Student: Which surface of the target does this binder cover? The target is an IS110 family transposase from Rhizobium, possibly just one domain of it, and the binder is an 80-residue minibinder.

Target: MQGKVSFEEDAMPVVYAGVDVSKEWLDVHLHPLGESRRFSNDKTGIRQLKRLLARHRPKSIVMEATGKFHRPAHRSLWLDGFAVAVIDPLRARMFARACGYLAKTDRLDARFLALLAESLRPPAD

Starting binder: SLEREEGMSKEEREQRLKNIKEIIRDLSAAFDETKTATAEEIEEIMKRLIKKYPKSLKGNGVPFLEYFREQKKKAEEREQ

The predicted pose of the binder on its target:
């Protein structure tokens, strides 16, 4: 019988991303890595976002619909083959409130969206 | 927020994360069920969720309950 303690290895955890979009910003959180980044909501920021996502290759990316502010980033990610899905903001907030999760910053909102990506794994749309 | 969980041990934070994921999955399934559910079925869904998550759904979950009550009203209208 082998009774040795399991050796933690090279677990490259499956990464999930949340992208919280406002008029000026793209706030990204990578779960479970714990990294948060803020990029401008324009061509330059979208390019930087895609470089980050290409490095980590999240299995699912959840973005909140924000009127039309999310559309350039959503379209760009979708066209590049990222597994991005858009969730209705009222539904996202109902989930957050039921969980006792109170986001005070855009980074906190992106973290919850990453948890939705992991938990729901919504199909790309 | 998970970043502002002052005074929580690592185990408490991990358990909270696990609870969050469970609530999300159950609520998502419930949202999907209401799309084709009768008014009686929606009432049963609400009772089951409140029984399972009484602390999470009484105060902070009020918008969730209001949503399901609205879906129940819509189902009642379809059935008449």

Tutor: It covers a mostly helical patch, where the target's Met94, Phe95, Ala98, Cys99, Leu115 and Leu120 offer a greasy surface among charged residues such as Arg91, Arg97, Arg111 and Glu118. The binder meets it with its first and third helices and its N-terminal loop. Every structure and outcome here is computed, not measured.

Student: The first step makes two swaps in the binder, Leu2Lys/Arg25Glu. Leu2 rests against the target's Tyr101 and Arg111, and Arg25 against its Ser119. What happens?

Tutor: Predicted binding is sharply reduced, and no reliable placement emerges. Lysine may be repelled by the target's Arg111, but either swap could be responsible.

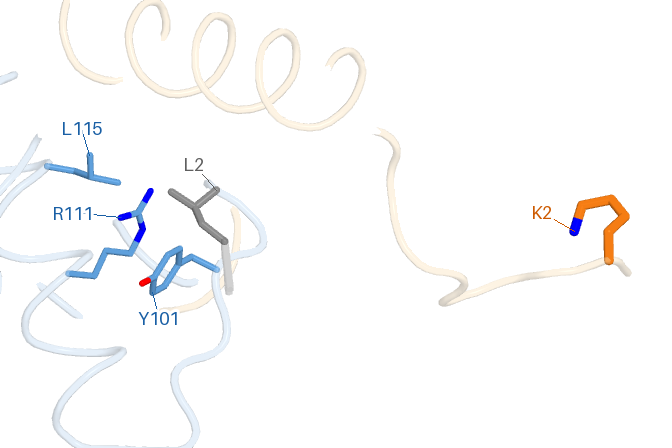
Leu2Lys is overlaid on the earlier pose near the target's Tyr101, Arg111 and Leu115, with the old side chain gray, the new one orange and target residues blue. These views use one predicted model apiece and draw its polar contacts as dashes; the text goes by what most predictions agree on, which may be fewer bonds.

Student: What about Leu2Ile/Phe31Thr/Pro63Leu? Leu2 is as before, Phe31 lies against the target's Arg91, Met94 and Phe95, and Pro63 against its Met94 and Arg97.

Tutor: That ranks far worse, again without a trustworthy pose. Losing the large ring at 31 is a plausible cause, though three contacting residues change together.

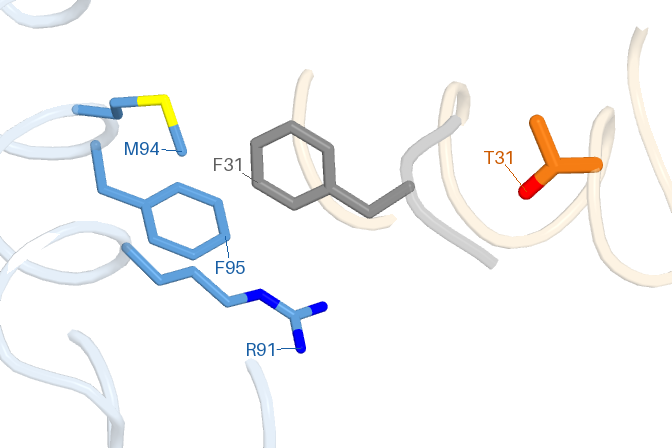
Phe31Thr is overlaid on the earlier pose beside the target's Arg91, Met94 and Phe95.

Student: And Phe31Leu alone, at that same spot in the first helix?

Tutor: It is predicted to bind worse. Leucine still reaches the target's Arg91 and Met94 but loses Phe95, and a new salt bridge from the binder's Asp32 to Arg91 does not compensate. Contact between the two aromatic rings probably matters.

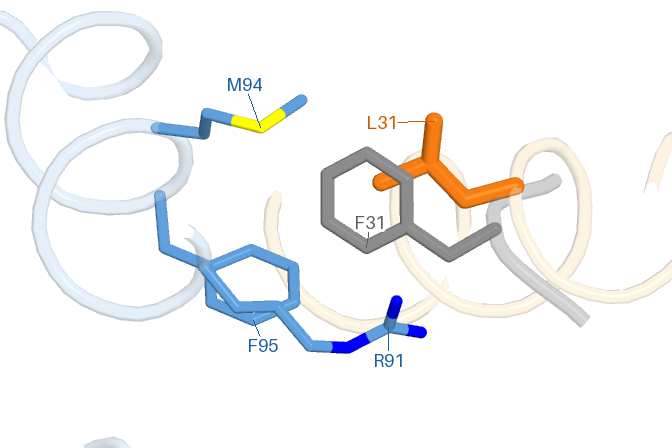
Phe31Leu is shown with the target's Arg91, Met94 and Phe95.

Student: Next is Arg16Tyr/Pro63Glu/Lys74Glu. Arg16 grazes the target's Cys99 and Gly100, Pro63 meets its Met94 and Arg97, and Lys74 has no regular partner.

Tutor: The predicted effect is positive, so this becomes the best design so far. Glu63, in the third helix, forms a salt bridge with the target's Arg97, while Tyr16 brushes its Tyr101 and Glu74 stays clear. The charge pair is an attractive explanation, but it is not tested alone.

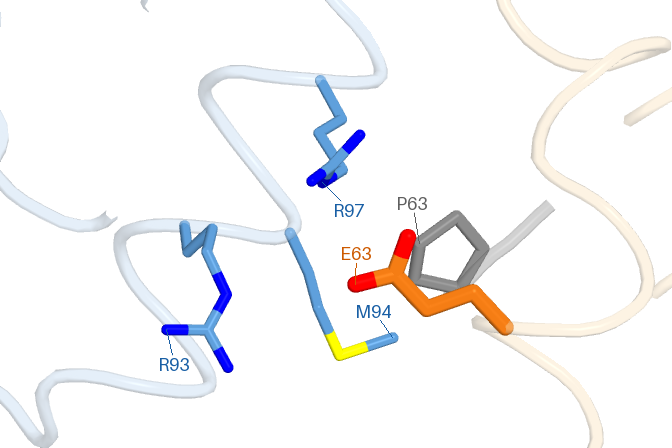
Pro63Glu is shown with the target's Arg93, Met94 and Arg97.

Student: Then Gly61Ala/Lys73Arg, both in the third helix, where neither residue holds on to the target?

Tutor: This ranks better and is carried forward. Neither new side chain engages the target, though the binder's Gln71 gains a hydrogen bond to the target's Arg91. Alanine favors helices more than glycine does, so the benefit may be indirect.

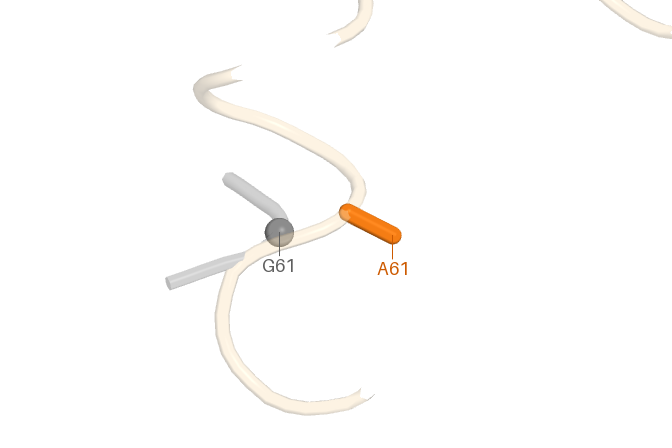
Gly61Ala is shown, with no target residue near enough to draw.

Student: How does Ile20Leu/Ile24Ser/Thr36Ser fare? Ile20 touches the target's Cys99, Ile24 nestles among its Phe95, Cys99, Leu116, Ser119 and Leu120, and Thr36 is off the interface.

Tutor: It is computed to be strongly unfavorable, and the binder finds no convincing position. I suspect Ile24Ser most, since a small polar side chain would leave that greasy hollow unfilled.

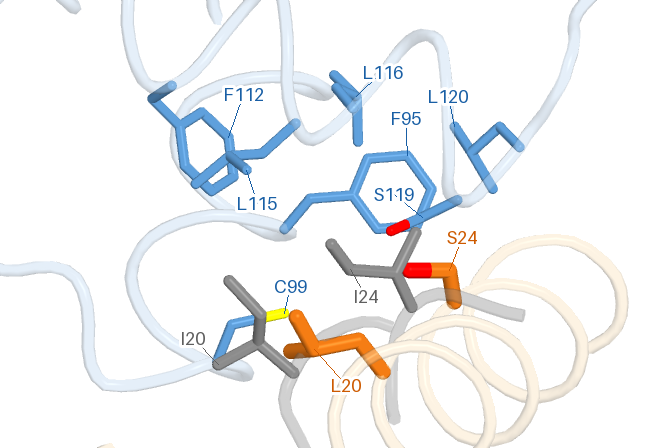
Ile24Ser and Ile20Leu are shown with target residues including Phe95, Cys99, Leu116 and Leu120.

Student: Now Arg25Glu by itself. Arg25 lies against the target's Ser119 and hydrogen-bonds to its backbone, but also sits near the positive Arg121.

Tutor: Predicted binding is greatly reduced. Glu25 only skims Ser119, and the binder's Lys21 loses its salt bridge to the target's Glu118. Glutamate cannot donate a hydrogen bond to a backbone carbonyl, which seems to count for more than relieving the repulsion.

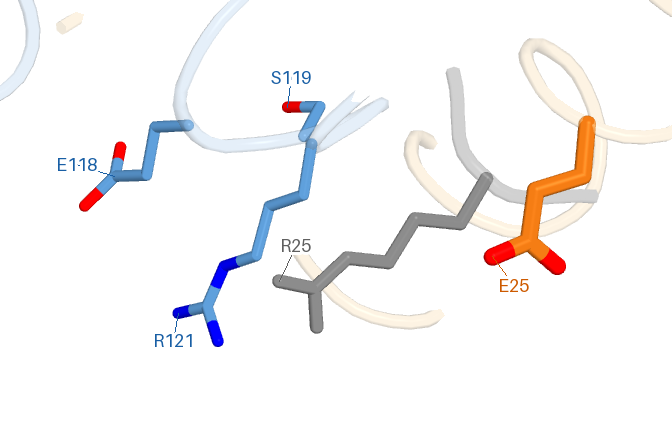
Arg25Glu is shown with the target's Glu118, Ser119 and Arg121.

Student: What of Glu3Leu/Ile20Arg/Arg25Leu? Glu3 lightly contacts the target's Lys104, Ile20 its Cys99, and Arg25 has that backbone bond.

Tutor: The design ranks far worse. Leu3 leaves the target, Arg20 keeps Cys99 but brings charge to a greasy area, and Leu25 just brushes the target's Ser119 and Leu120. The missing backbone bond fits the previous step, although any of these swaps could contribute.

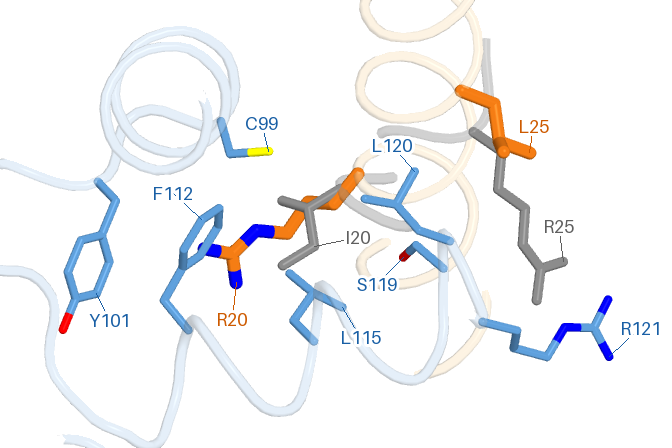
Ile20Arg and Arg25Leu are shown with target residues including Cys99, Leu115, Ser119 and Leu120.

Student: Consider Tyr16Met/Tyr67Gln. Tyr16 now hydrogen-bonds to the backbone of the target's Cys99 and leans on its Tyr101. Tyr67 covers the target's Leu90, Arg91 and Met94, with a hydrogen bond to Arg91.

Tutor: The predicted effect is strongly negative. Met16 has no lasting contact, and Gln67 keeps only Leu90. Each tyrosine offers a broad ring and a hydroxyl, and the two losses cannot be separated.

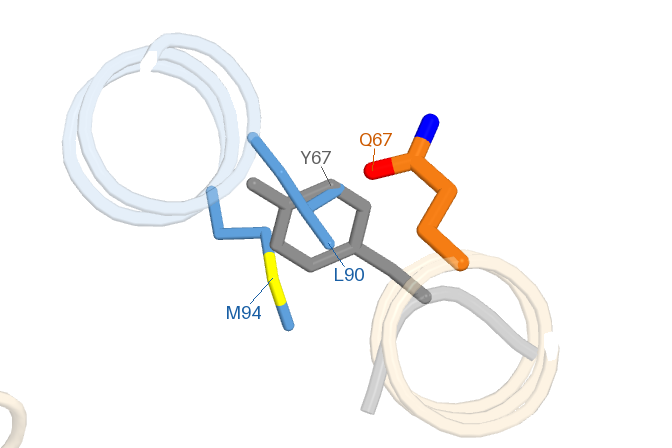
Tyr67Gln is shown near the target's Leu90 and Met94, with the old binder overlaid on the new pose.

Student: And Glu5Arg? Glu5, in the N-terminal loop, has a salt bridge with the target's Arg111.

Tutor: It is predicted to bind much worse. Arg5 makes no stable contact, and the binder's Tyr67 and Gln71 lose their hydrogen bonds to the target's Arg91. Turning attraction into repulsion is the likely cause.

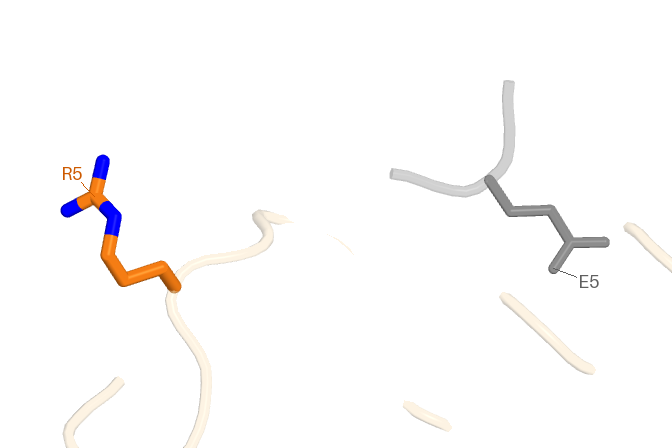
Glu5Arg is shown with the old binder overlaid on the new pose and no target residue near enough to draw.

Student: Next comes Leu17Val/Glu63Val. Leu17 sits against the target's Leu115, while Glu63 touches its Met94 and pairs with its Arg97.

Tutor: This ranks far worse. The shorter Val17 hardly reaches Leu115, and Val63 keeps Met94 without the salt bridge. The pose also shifts, and the binder's Arg25 loses its backbone bond. Perhaps two supports weaken at once.

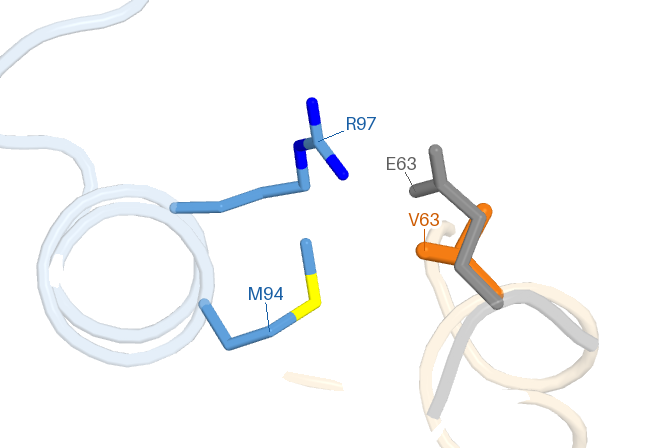
Glu63Val is shown with the target's Met94 and Arg97.

Student: What does Glu3Lys/Ser28Arg do? Glu3 is at the edge of the target's Lys104, and Ser28 lies against its Phe95.

Tutor: It is computed to be very unfavorable. Lys3 loses contact, and Arg28 trades Phe95 for the target's Leu120 and a hydrogen bond to the Ser119 backbone, ending up near Arg121. Both swaps add positive charge near positive target residues, which may outweigh the new bond.

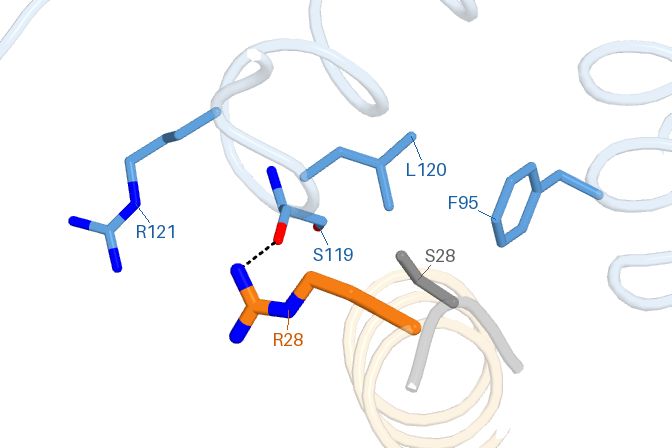
Ser28Arg is shown with the target's Phe95, Ser119, Leu120 and Arg121.

Student: How about Thr34Val, in the first helix? Thr34 has no consistent contact with the target.

Tutor: Predicted binding is improved, making this the best design so far. Val34 stays off the target too, so contacts do not explain the gain. Replacing a hydroxyl with a methyl might help the binder's own packing.

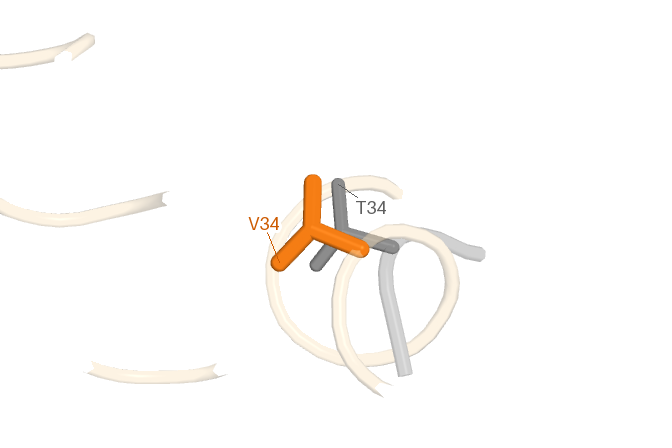
Thr34Val is shown, with no target residue near enough to draw.

Student: And Ser56Trp? That loop serine hydrogen-bonds to the backbone of the target's Ala98.

Tutor: Predicted binding is essentially unchanged, and serine stays. Tryptophan gives up the bond but spreads over the target's Ala98, Cys99 and Gly100, apparently an even trade.

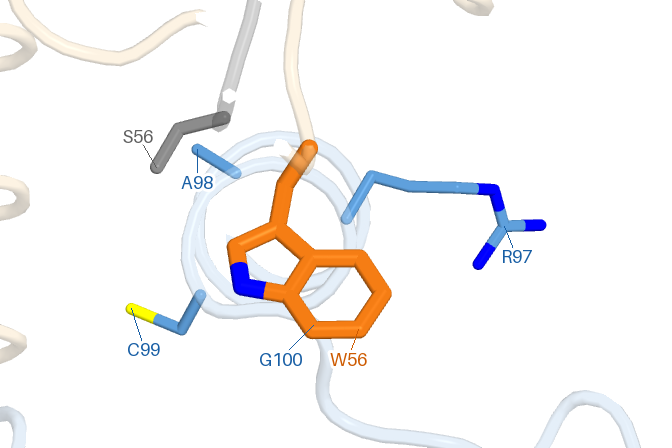
Ser56Trp is shown with the target's Arg97, Ala98, Cys99 and Gly100.

Student: Then there is Glu3Gln/Lys21Arg/Phe31Tyr. Glu3 now forms a salt bridge with the target's Lys104, Lys21 pairs with its Glu118 and touches its Ser119, and Phe31 meets its Arg91 and Phe95.

Tutor: The predicted effect is negative. Gln3 loses its partner, Arg21 keeps the salt bridge but not Ser119, and Tyr31 preserves the ring's contacts. The lost pairing with Lys104 is one candidate among several.

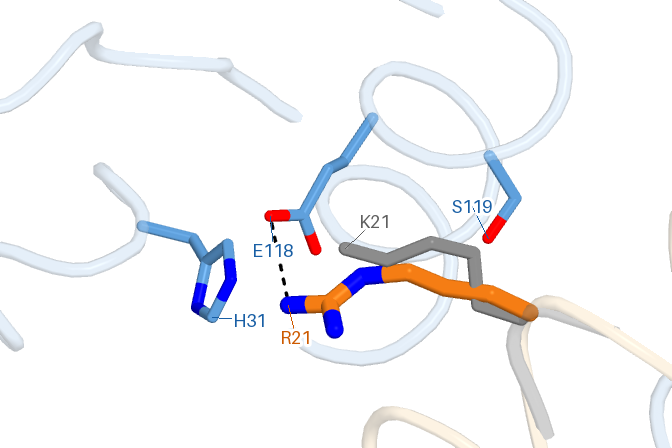
Lys21Arg is shown with the target's His31, Glu118 and Ser119.

Student: What about Phe31Ile/Glu63Pro? Phe31 has those same partners, and Glu63 is bridged to the target's Arg97.

Tutor: It ranks far worse. Ile31 retains the target's Arg91 but misses Phe95, as leucine did, and the restored proline only grazes its Met94 and Arg97. Both losses echo earlier steps and probably add up.

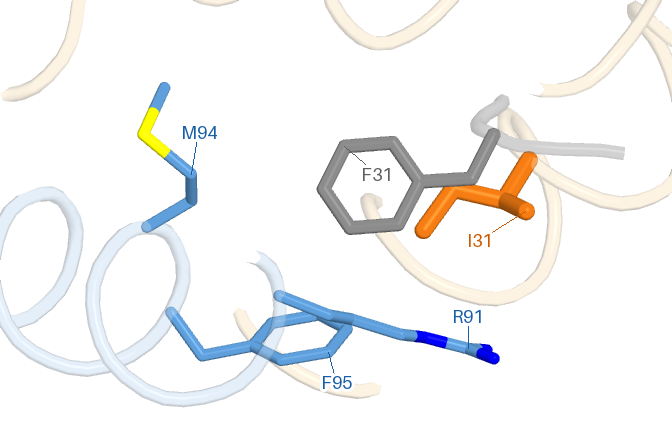
Phe31Ile is shown with the target's Arg91, Met94 and Phe95.

Student: And Ile23Tyr/Leu27Ile/Ser56Gly? Ile23 touches the target's Ala98, Leu27 its Phe95, and Ser56 bonds to the Ala98 backbone.

Tutor: Predicted binding is heavily reduced, with no dependable pose. Tryptophan at 56 loses that bond without penalty, so crowding by tyrosine or the altered branching at 27 may matter more, though glycine could also loosen the loop.

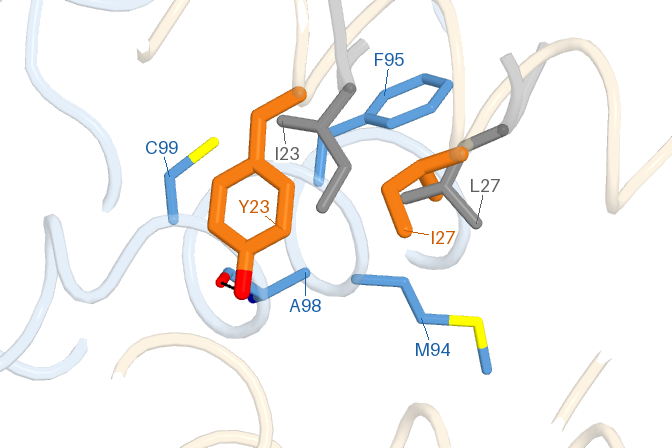
Leu27Ile and Ile23Tyr are shown with the target's Met94, Phe95, Ala98 and Cys99.

Student: How does Phe64Leu do? Phe64, in the third helix, rests on the target's Met94 and Ala98.

Tutor: This swap is computed to be highly unfavorable. Leu64 keeps neither contact, suggesting that greasiness is not enough here without the ring's reach.

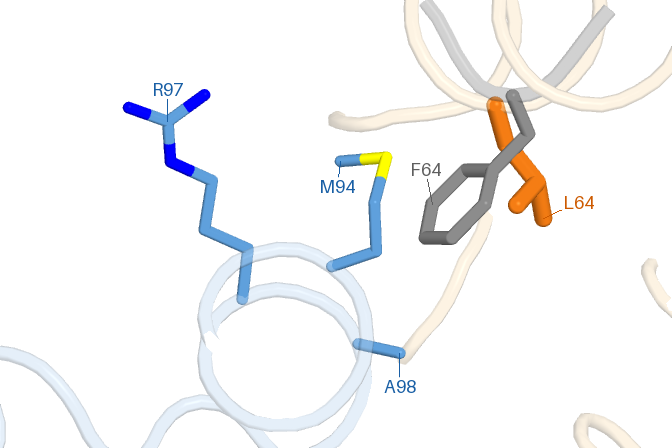
Phe64Leu is shown with the target's Met94, Arg97 and Ala98.

Student: And Leu17Phe/Ile20Ala? Both old residues touch the target's Leu115, and Ile20 also meets its Cys99.

Tutor: It ranks about the same and is not adopted. Phe17 keeps Leu115, Ala20 keeps Cys99, and the binder's Ile24 picks up Leu115, while its Leu2 loses the target's Arg111. Growth at one position may offset shrinkage at the other.

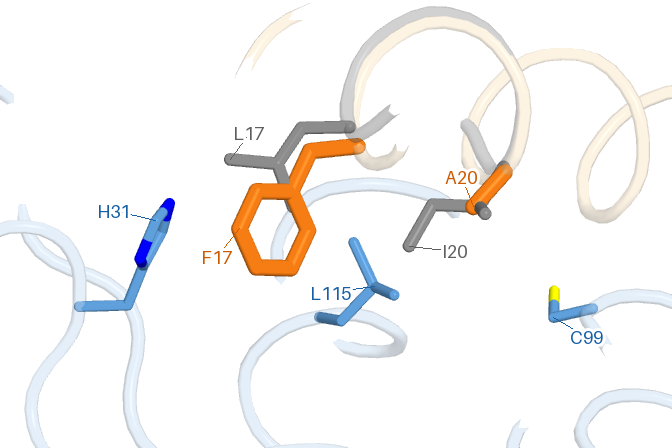
Ile20Ala and Leu17Phe are shown with the target's His31, Cys99 and Leu115.

Student: Which design is best overall?

Tutor: The one carrying Arg16Tyr/Thr34Val/Gly61Ala/Pro63Glu/Lys73Arg/Lys74Glu. It ranks far better than the start, with a confidently predicted interface.

Final binder: SLEREEGMSKEEREQYLKNIKEIIRDLSAAFDEVKTATAEEIEEIMKRLIKKYPKSLKGNAVEFLEYFREQKREAEEREQ

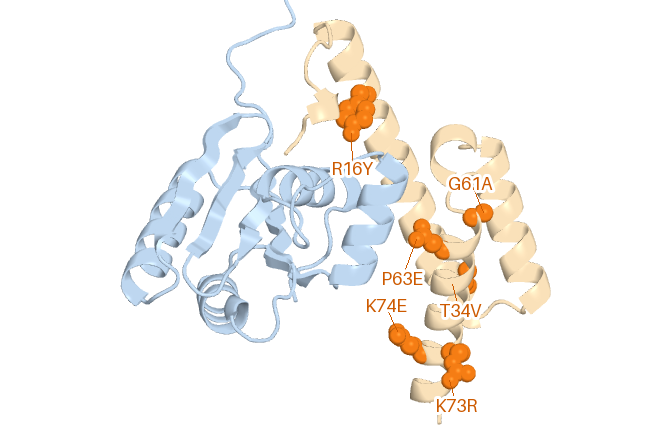
The whole final complex shows the target in pale blue, the binder in pale orange and the changed side chains as orange spheres.

Student: So what does this target want from a binder?

Tutor: The predictions favor aromatic rings at binder positions 31 and 64, against the target's Phe95, Met94 and Ala98. They also favor Arg25 bonding to the target's Ser119 backbone and Glu5 facing its Arg111, although that salt bridge is not a steady feature of the final model. Single swaps support all four.

Evidence from combined swaps points to hydrophobic side chains at binder positions 17, 24 and 27, tyrosines at 16 and 67, and glutamates at 63 and 3 for the target's Arg97 and Lys104. The binder's Lys21 supplies a positive partner for the target's Glu118. Position 56 accepts serine or tryptophan, and swaps away from the interface, such as Thr34Val, can improve predicted binding.

The predictions argue against shrinking the rings, putting polar residues into the greasy center, adding positive charge near the target's Lys104, Arg111 or Arg121, and giving up Arg25's hydrogen bond just to remove a repulsion.